# Editing a nanobody against a DUF551 domain-containing protein

Target, a DUF551 domain-containing protein or one domain of it: MTTDNWIKVEEKLPNENETVWITNGKGWVALGCLAYVEDGYLWGISNGEIYPKDGKIMTEVDLEEELDVKFWHSVPDIPKILKQTTQDDNTR

Starting binder, a 120-residue nanobody: QVQLQESGGGLVQPGGSLRLSCAASGLSRPIVIMSWYRQAPGKERELVATTNAVLRTTQYADSVKGRFTISRDNAKNTVSLQMNSLKPEDTAVYYCNLRNIFPDGEEDYWGQGTQVTVSS

The target site combines strand residues, including Leu34, Tyr36, Tyr41, Trp43 and Trp72, with loop residues, including Val9 through Glu16, Glu18, Asp39 and Glu65. It offers hydrophobic side chains, exposed backbone and many acidic groups. Numbering runs sequentially along each chain, not by an antibody scheme.

All structures and effects on binding here are computed predictions, not measurements. Each trial edits the best design so far and is compared with it.

## Trial 1. Binder positions 30 and 54

Here tyrosines in place of Pro30 and Val54 are predicted to lower binding sharply. Beforehand, Pro30 in CDR1 rests on target Tyr36 and Tyr41, and Val54 in CDR2 sits among target Leu13, Leu34, Tyr41 and Trp43. The variant cannot be placed reliably on the target. Crowding is plausible, but neither edit can be singled out, and both are dropped.

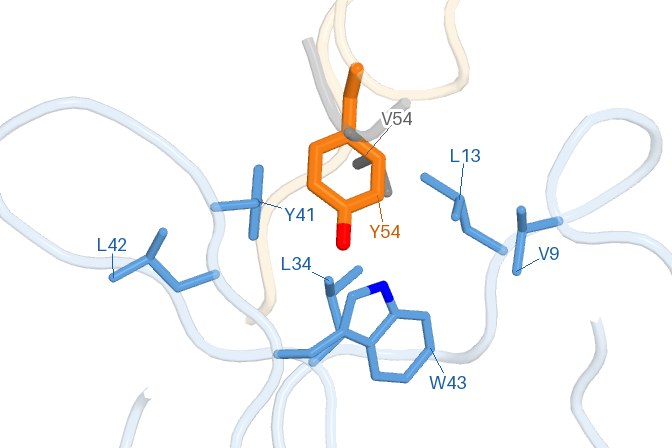
Tyrosine in place of Val54 near target Leu13, Leu34, Tyr41 and Trp43, with the old side chain gray, the new one orange and target residues blue. Dashes in these pictures mark polar contacts in a single prediction; only those that persist from model to model count as bonds in the text.

## Trial 2. Binder positions 55 and 101

The variant with valine in place of Leu55 and serine in place of Ile101 is predicted to bind about equally well. Val55 still touches target Val9 and Glu10. In CDR3, Ser101 trades packing along target Glu11 to Leu13 for a hydrogen bond to the Glu11 backbone, keeping the main-chain bond with Leu13. Gains and losses may cancel. Neither edit is kept.

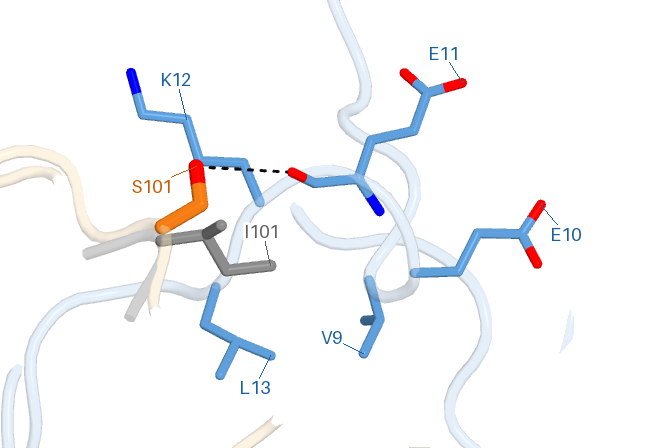
Serine in place of Ile101, beside target Val9 through Leu13.

## Trial 3. Binder position 104

Taken alone, glutamate in place of Asp104 may well tighten binding, according to the prediction. Asp104 in CDR3 lies against target Asn15 and hydrogen-bonds to it through backbone, whereas the longer Glu104 only grazes it. The contacts do not explain the gain. Glu104 is carried forward.

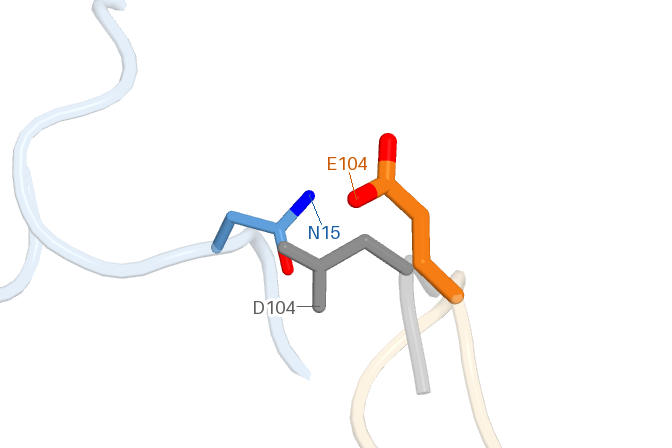
Glutamate in place of Asp104, with target Asn15.

## Trial 4. Binder position 102

Calculations indicate that isoleucine in place of Phe102 disfavors complex formation. Ile102 keeps the contacts with target Leu13 and Tyr41 and adds Leu34, while binder Arg29 gains a salt bridge to target Glu16. However, binder Ala75 and Pro103 lose packing. A flat ring may fit here better than a branched chain, and Phe102 stays.

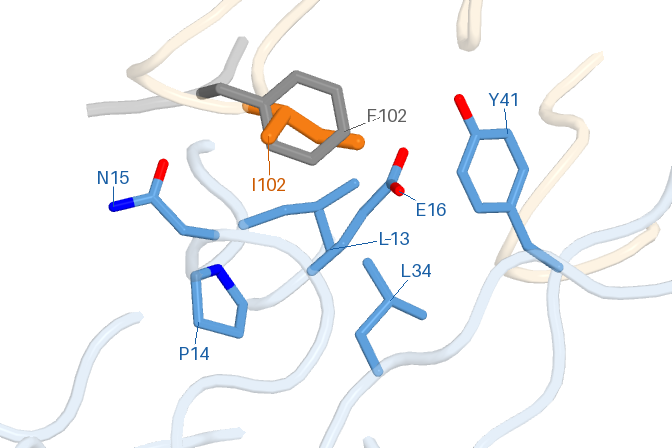
Isoleucine in place of Phe102, near target Leu13, Leu34 and Tyr41.

## Trial 5. Binder position 56

With threonine in place of Arg56, predicted binding deteriorates. Arg56 in CDR2 hydrogen-bonds to the backbone of target Tyr41 and Glu65, while Thr56 makes no lasting contact. Threonine is polar but probably too short to span the gap. The edit is dropped.

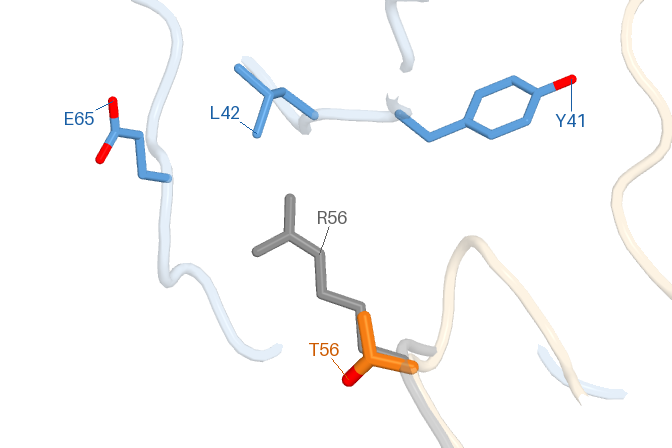
Threonine in place of Arg56, with target Tyr41, Leu42 and Glu65.

## Trial 6. Binder position 56

Here phenylalanine in place of Arg56 lowers predicted binding substantially. The ring only brushes target Tyr41 and cannot replace arginine's hydrogen bonds. Bulk alone seems insufficient where the target offers backbone oxygens, so Arg56 remains.

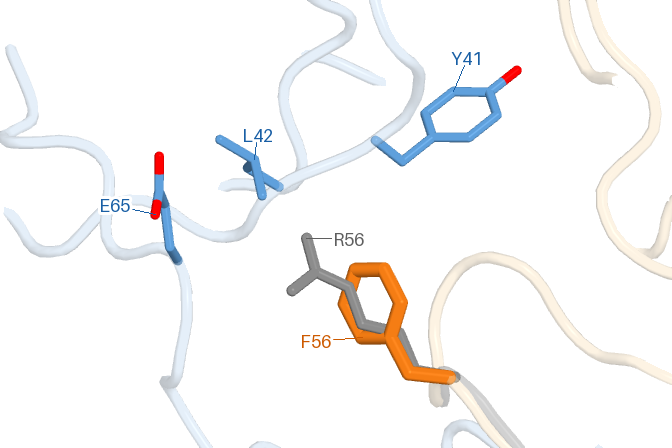
Phenylalanine in place of Arg56, with target Tyr41, Leu42 and Glu65.

## Trial 7. Binder position 101

The variant with asparagine in place of Ile101 is expected to bind less well. Asn101 hydrogen-bonds to the backbone of target Glu11 and keeps the main-chain bond with Leu13, but packs only against Lys12. Lost packing may matter, though serine loses it too in the neutral pair of trial 2, so the explanation is incomplete. Ile101 stays.

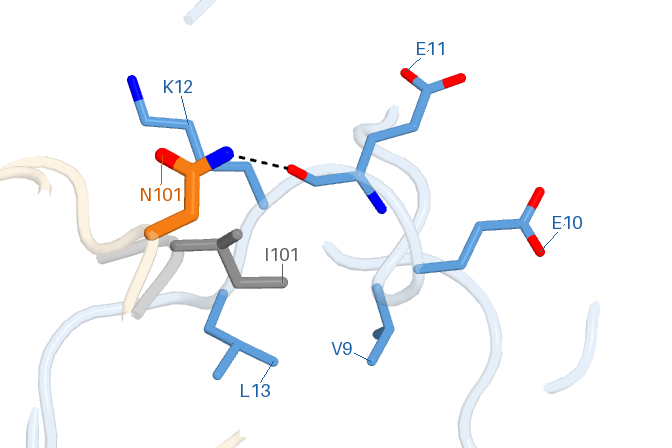
Asparagine in place of Ile101, beside target Val9 through Leu13.

## Trial 8. Binder position 103

On its own, glutamate in place of Pro103 may well bind the target more tightly, as modelled. Pro103 in CDR3 lies against target Leu13, Pro14 and Asn15. Glu103 instead meets Lys12 and Trp72 and forms a main-chain hydrogen bond with Leu13, while binder Glu104 engages target Asn15.

Unlike proline, glutamate has a backbone NH to donate. The added bond and new packing may outweigh the like charge of nearby target Glu18. Glu103 is carried forward.

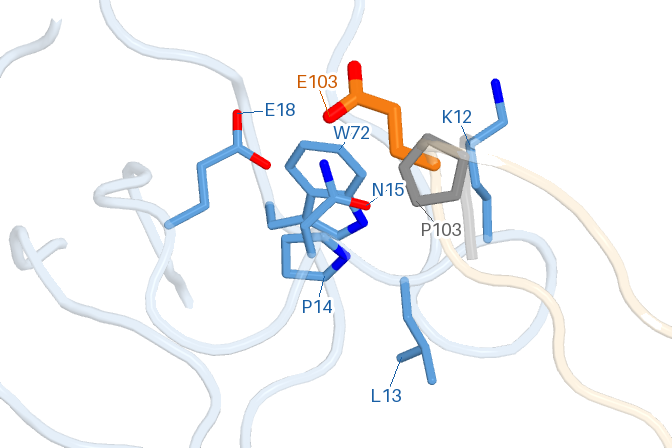
Glutamate in place of Pro103, near target Lys12, Leu13, Glu18 and Trp72.

## Trial 9. Binder positions 30 and 101

Calculations indicate that histidine in place of Pro30, together with tyrosine in place of Ile101, favors complex formation. His30 keeps target Tyr36, lets go of Tyr41 and hydrogen-bonds to Glu16. Tyr101 retains isoleucine's contacts, extends the packing to target Glu10 and hydrogen-bonds to the Val9 backbone. Both rings combine surface with a polar group, so either or both could contribute. Both are carried forward.

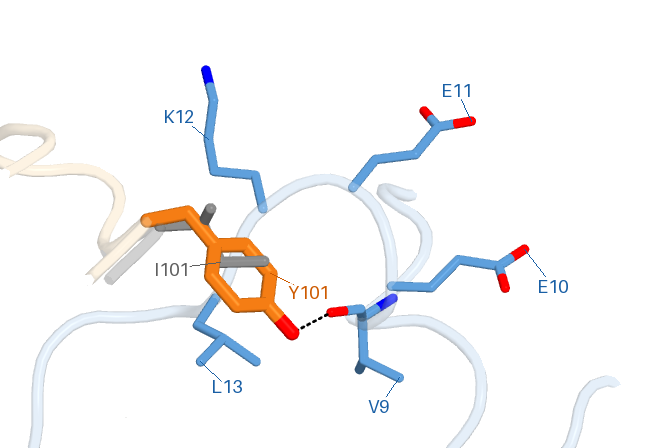
Tyrosine in place of Ile101, beside target Val9 through Leu13.

## Trial 10. Binder position 104

With tyrosine in place of Glu104, predicted binding is essentially unchanged. Both residues touch target Asn15 and hydrogen-bond to it through backbone, which suggests that a negative charge is unnecessary here. Glu104 stays.

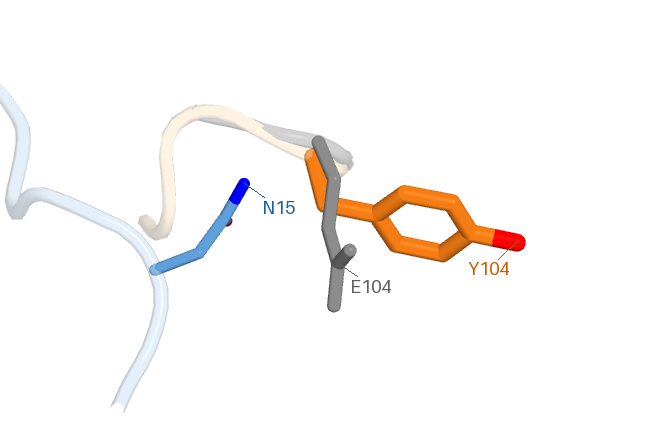
Tyrosine in place of Glu104, with target Asn15.

## Trial 11. Binder position 104

Here aspartate in place of Glu104 keeps predicted binding steady, and the contacts with target Asn15 persist. This reverses trial 3 without an evident cost, so glutamate's earlier advantage may depend on neighbors that have since changed. Glu104 is retained.

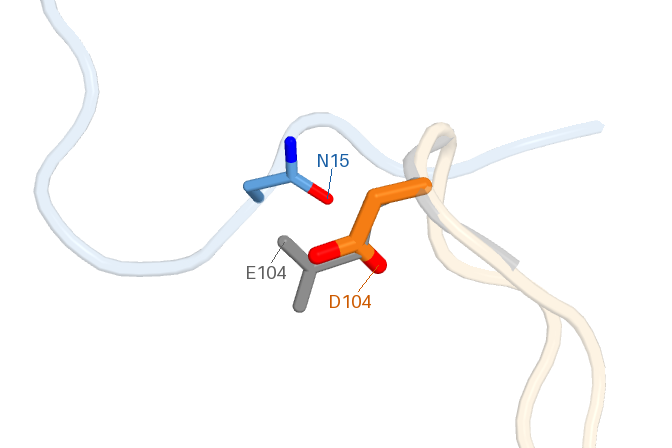
Aspartate in place of Glu104, with target Asn15.

## Trial 12. Binder position 102

The variant with tyrosine in place of Phe102 is expected to bind about as well. Phe102 now packs against target Leu13, Glu16 and Tyr41. Tyr102 hydrogen-bonds to Glu16 and Tyr41 but gives up packing on Leu13 and Tyr41, apparently an even exchange. Phe102 stays.

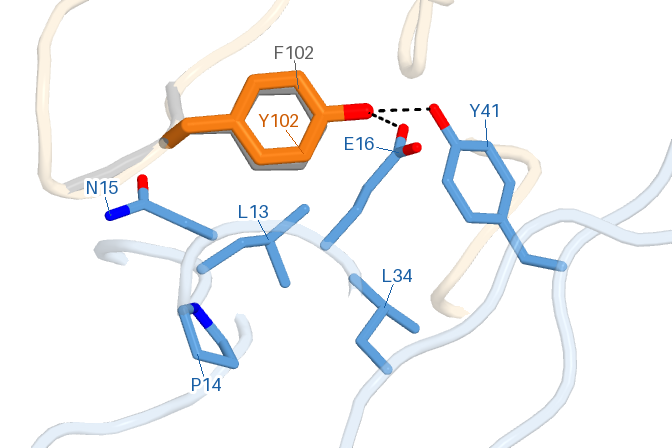
Tyrosine in place of Phe102, near target Leu13, Glu16 and Tyr41.

## Trial 13. Binder position 54

Taken alone, leucine in place of Val54 may well bind far less tightly, by the prediction. Leu54 touches the same target residues, Leu13, Leu34, Tyr41 and Trp43, so the contacts do not account for the loss. A pocket too snug for anything larger than valine would fit both this result and trial 1. Val54 remains.

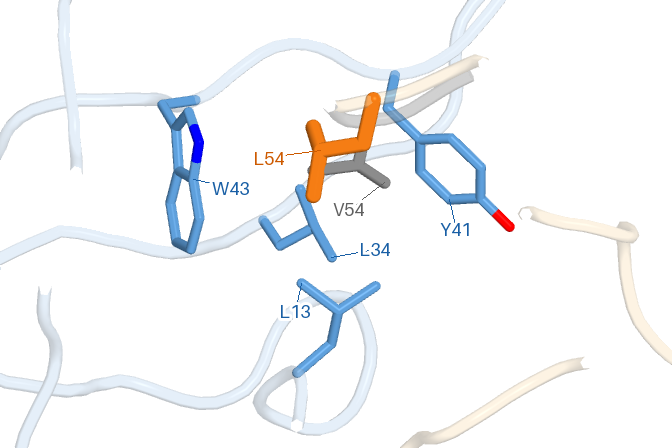
Leucine in place of Val54, among target Leu13, Leu34, Tyr41 and Trp43.

## Trial 14. Binder positions 32 and 102

Calculations indicate that aspartate in place of Val32, with tyrosine in place of Phe102, strongly disfavors complex formation. Val32 in CDR1 covers target Leu13 and Tyr41, while Asp32 keeps only Leu13. Tyr102 again bonds to target Glu16 and Tyr41, but binder Tyr101 loses its hold on target Val9 through Glu11.

Since Tyr102 alone is neutral in trial 12, Asp32 is the likely cause, perhaps by pressing a charge against a hydrophobic patch. Both edits are dropped.

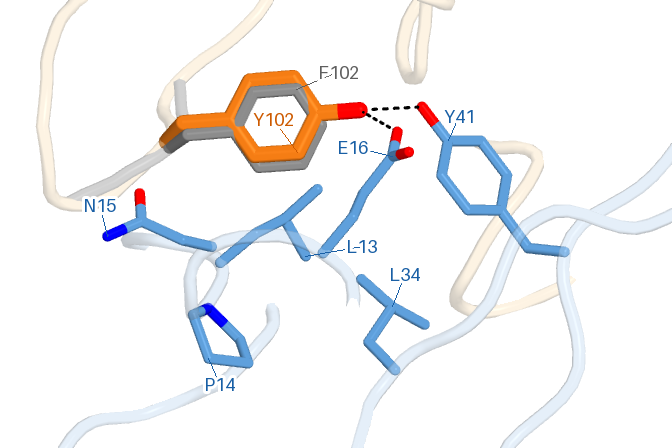
Tyrosine in place of Phe102, near target Leu13, Glu16 and Tyr41.

## Trial 15. Binder position 102

With glycine in place of Phe102, predicted binding deteriorates severely. Packing against target Leu13, Glu16 and Tyr41 gives way to faint contact with Lys12 and Leu13. Removing the ring probably leaves a gap and may loosen CDR3. Phe102 is retained.

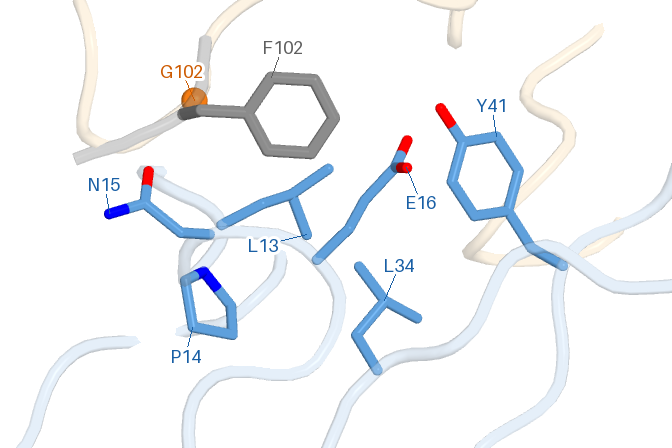
Glycine in place of Phe102, near target Leu13, Glu16 and Tyr41.

## Trial 16. Binder positions 55 and 56

Here valine in place of Leu55 and tyrosine in place of Arg56 lower predicted binding. Val55 keeps target Val9 but loses Glu10. Tyr56 hydrogen-bonds to the backbone of target Tyr41 but not Glu65. Trials 5 and 6 cast suspicion on the loss of arginine, though this pair does not separate the edits. Neither is kept.

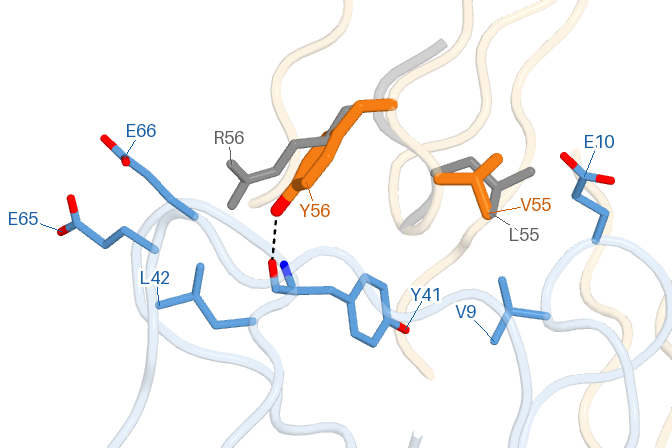
Valine in place of Leu55 and tyrosine in place of Arg56, near target Val9, Glu10, Tyr41 and Glu65.

## Trial 17. Binder position 101

The variant with proline in place of Tyr101 is predicted to bind less well. Pro101 keeps its packing and main-chain bond with target Leu13 but loses the contacts from Val9 through Lys12. Its compact ring presumably cannot reach along that loop. Tyr101 stays.

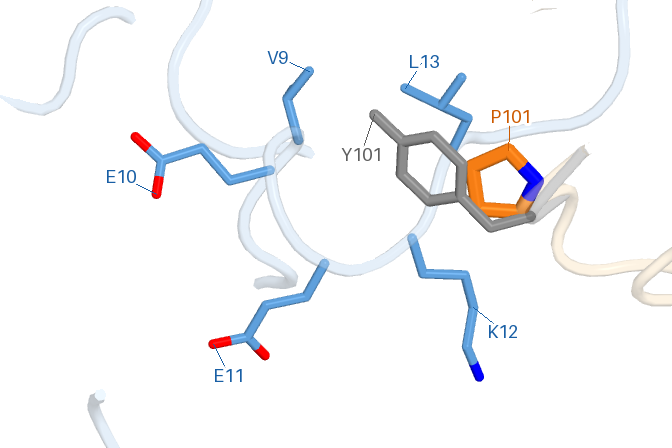
Proline in place of Tyr101, beside target Val9 through Leu13.

## The best design

The best design comes from trial 9 and carries His30, Tyr101, Glu103 and Glu104 as its changes. It is predicted to bind far better than the start, with a confidently modelled interface.

Its sequence: QVQLQESGGGLVQPGGSLRLSCAASGLSRHIVIMSWYRQAPGKERELVATTNAVLRTTQYADSVKGRFTISRDNAKNTVSLQMNSLKPEDTAVYYCNLRNYFEEGEEDYWGQGTQVTVSS

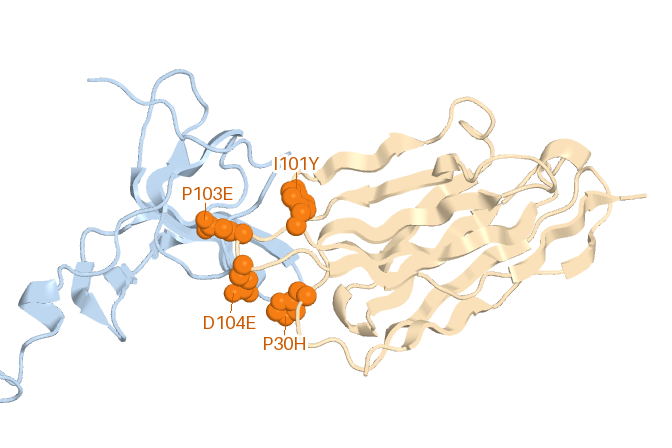
The final complex, with the target pale blue, the binder pale orange and side chains that differ from the start as orange spheres.

## What this target wants from a binder

The predictions favor covering target Leu13 and Tyr41 with small hydrophobic valines at binder positions 32 and 54 and an aromatic ring, phenylalanine or tyrosine, at 102. At 56 they favor arginine, whose long side chain donates hydrogen bonds to the backbone of target Tyr41 and Glu65.

They also favor main-chain pairing with target Leu13 from binder positions 101 and 103. Tyrosine at 101 reaches along the target loop to Val9, and glutamate at 103 packs against target Lys12 and Trp72. Histidine at 30 adds a bond to target Glu16, although its benefit is seen only alongside Tyr101. Position 104 accepts glutamate, aspartate or tyrosine in the best design.

The predictions argue against enlarging Val54, putting aspartate at 32, removing the ring at 102, replacing Arg56, or using asparagine or proline at 101.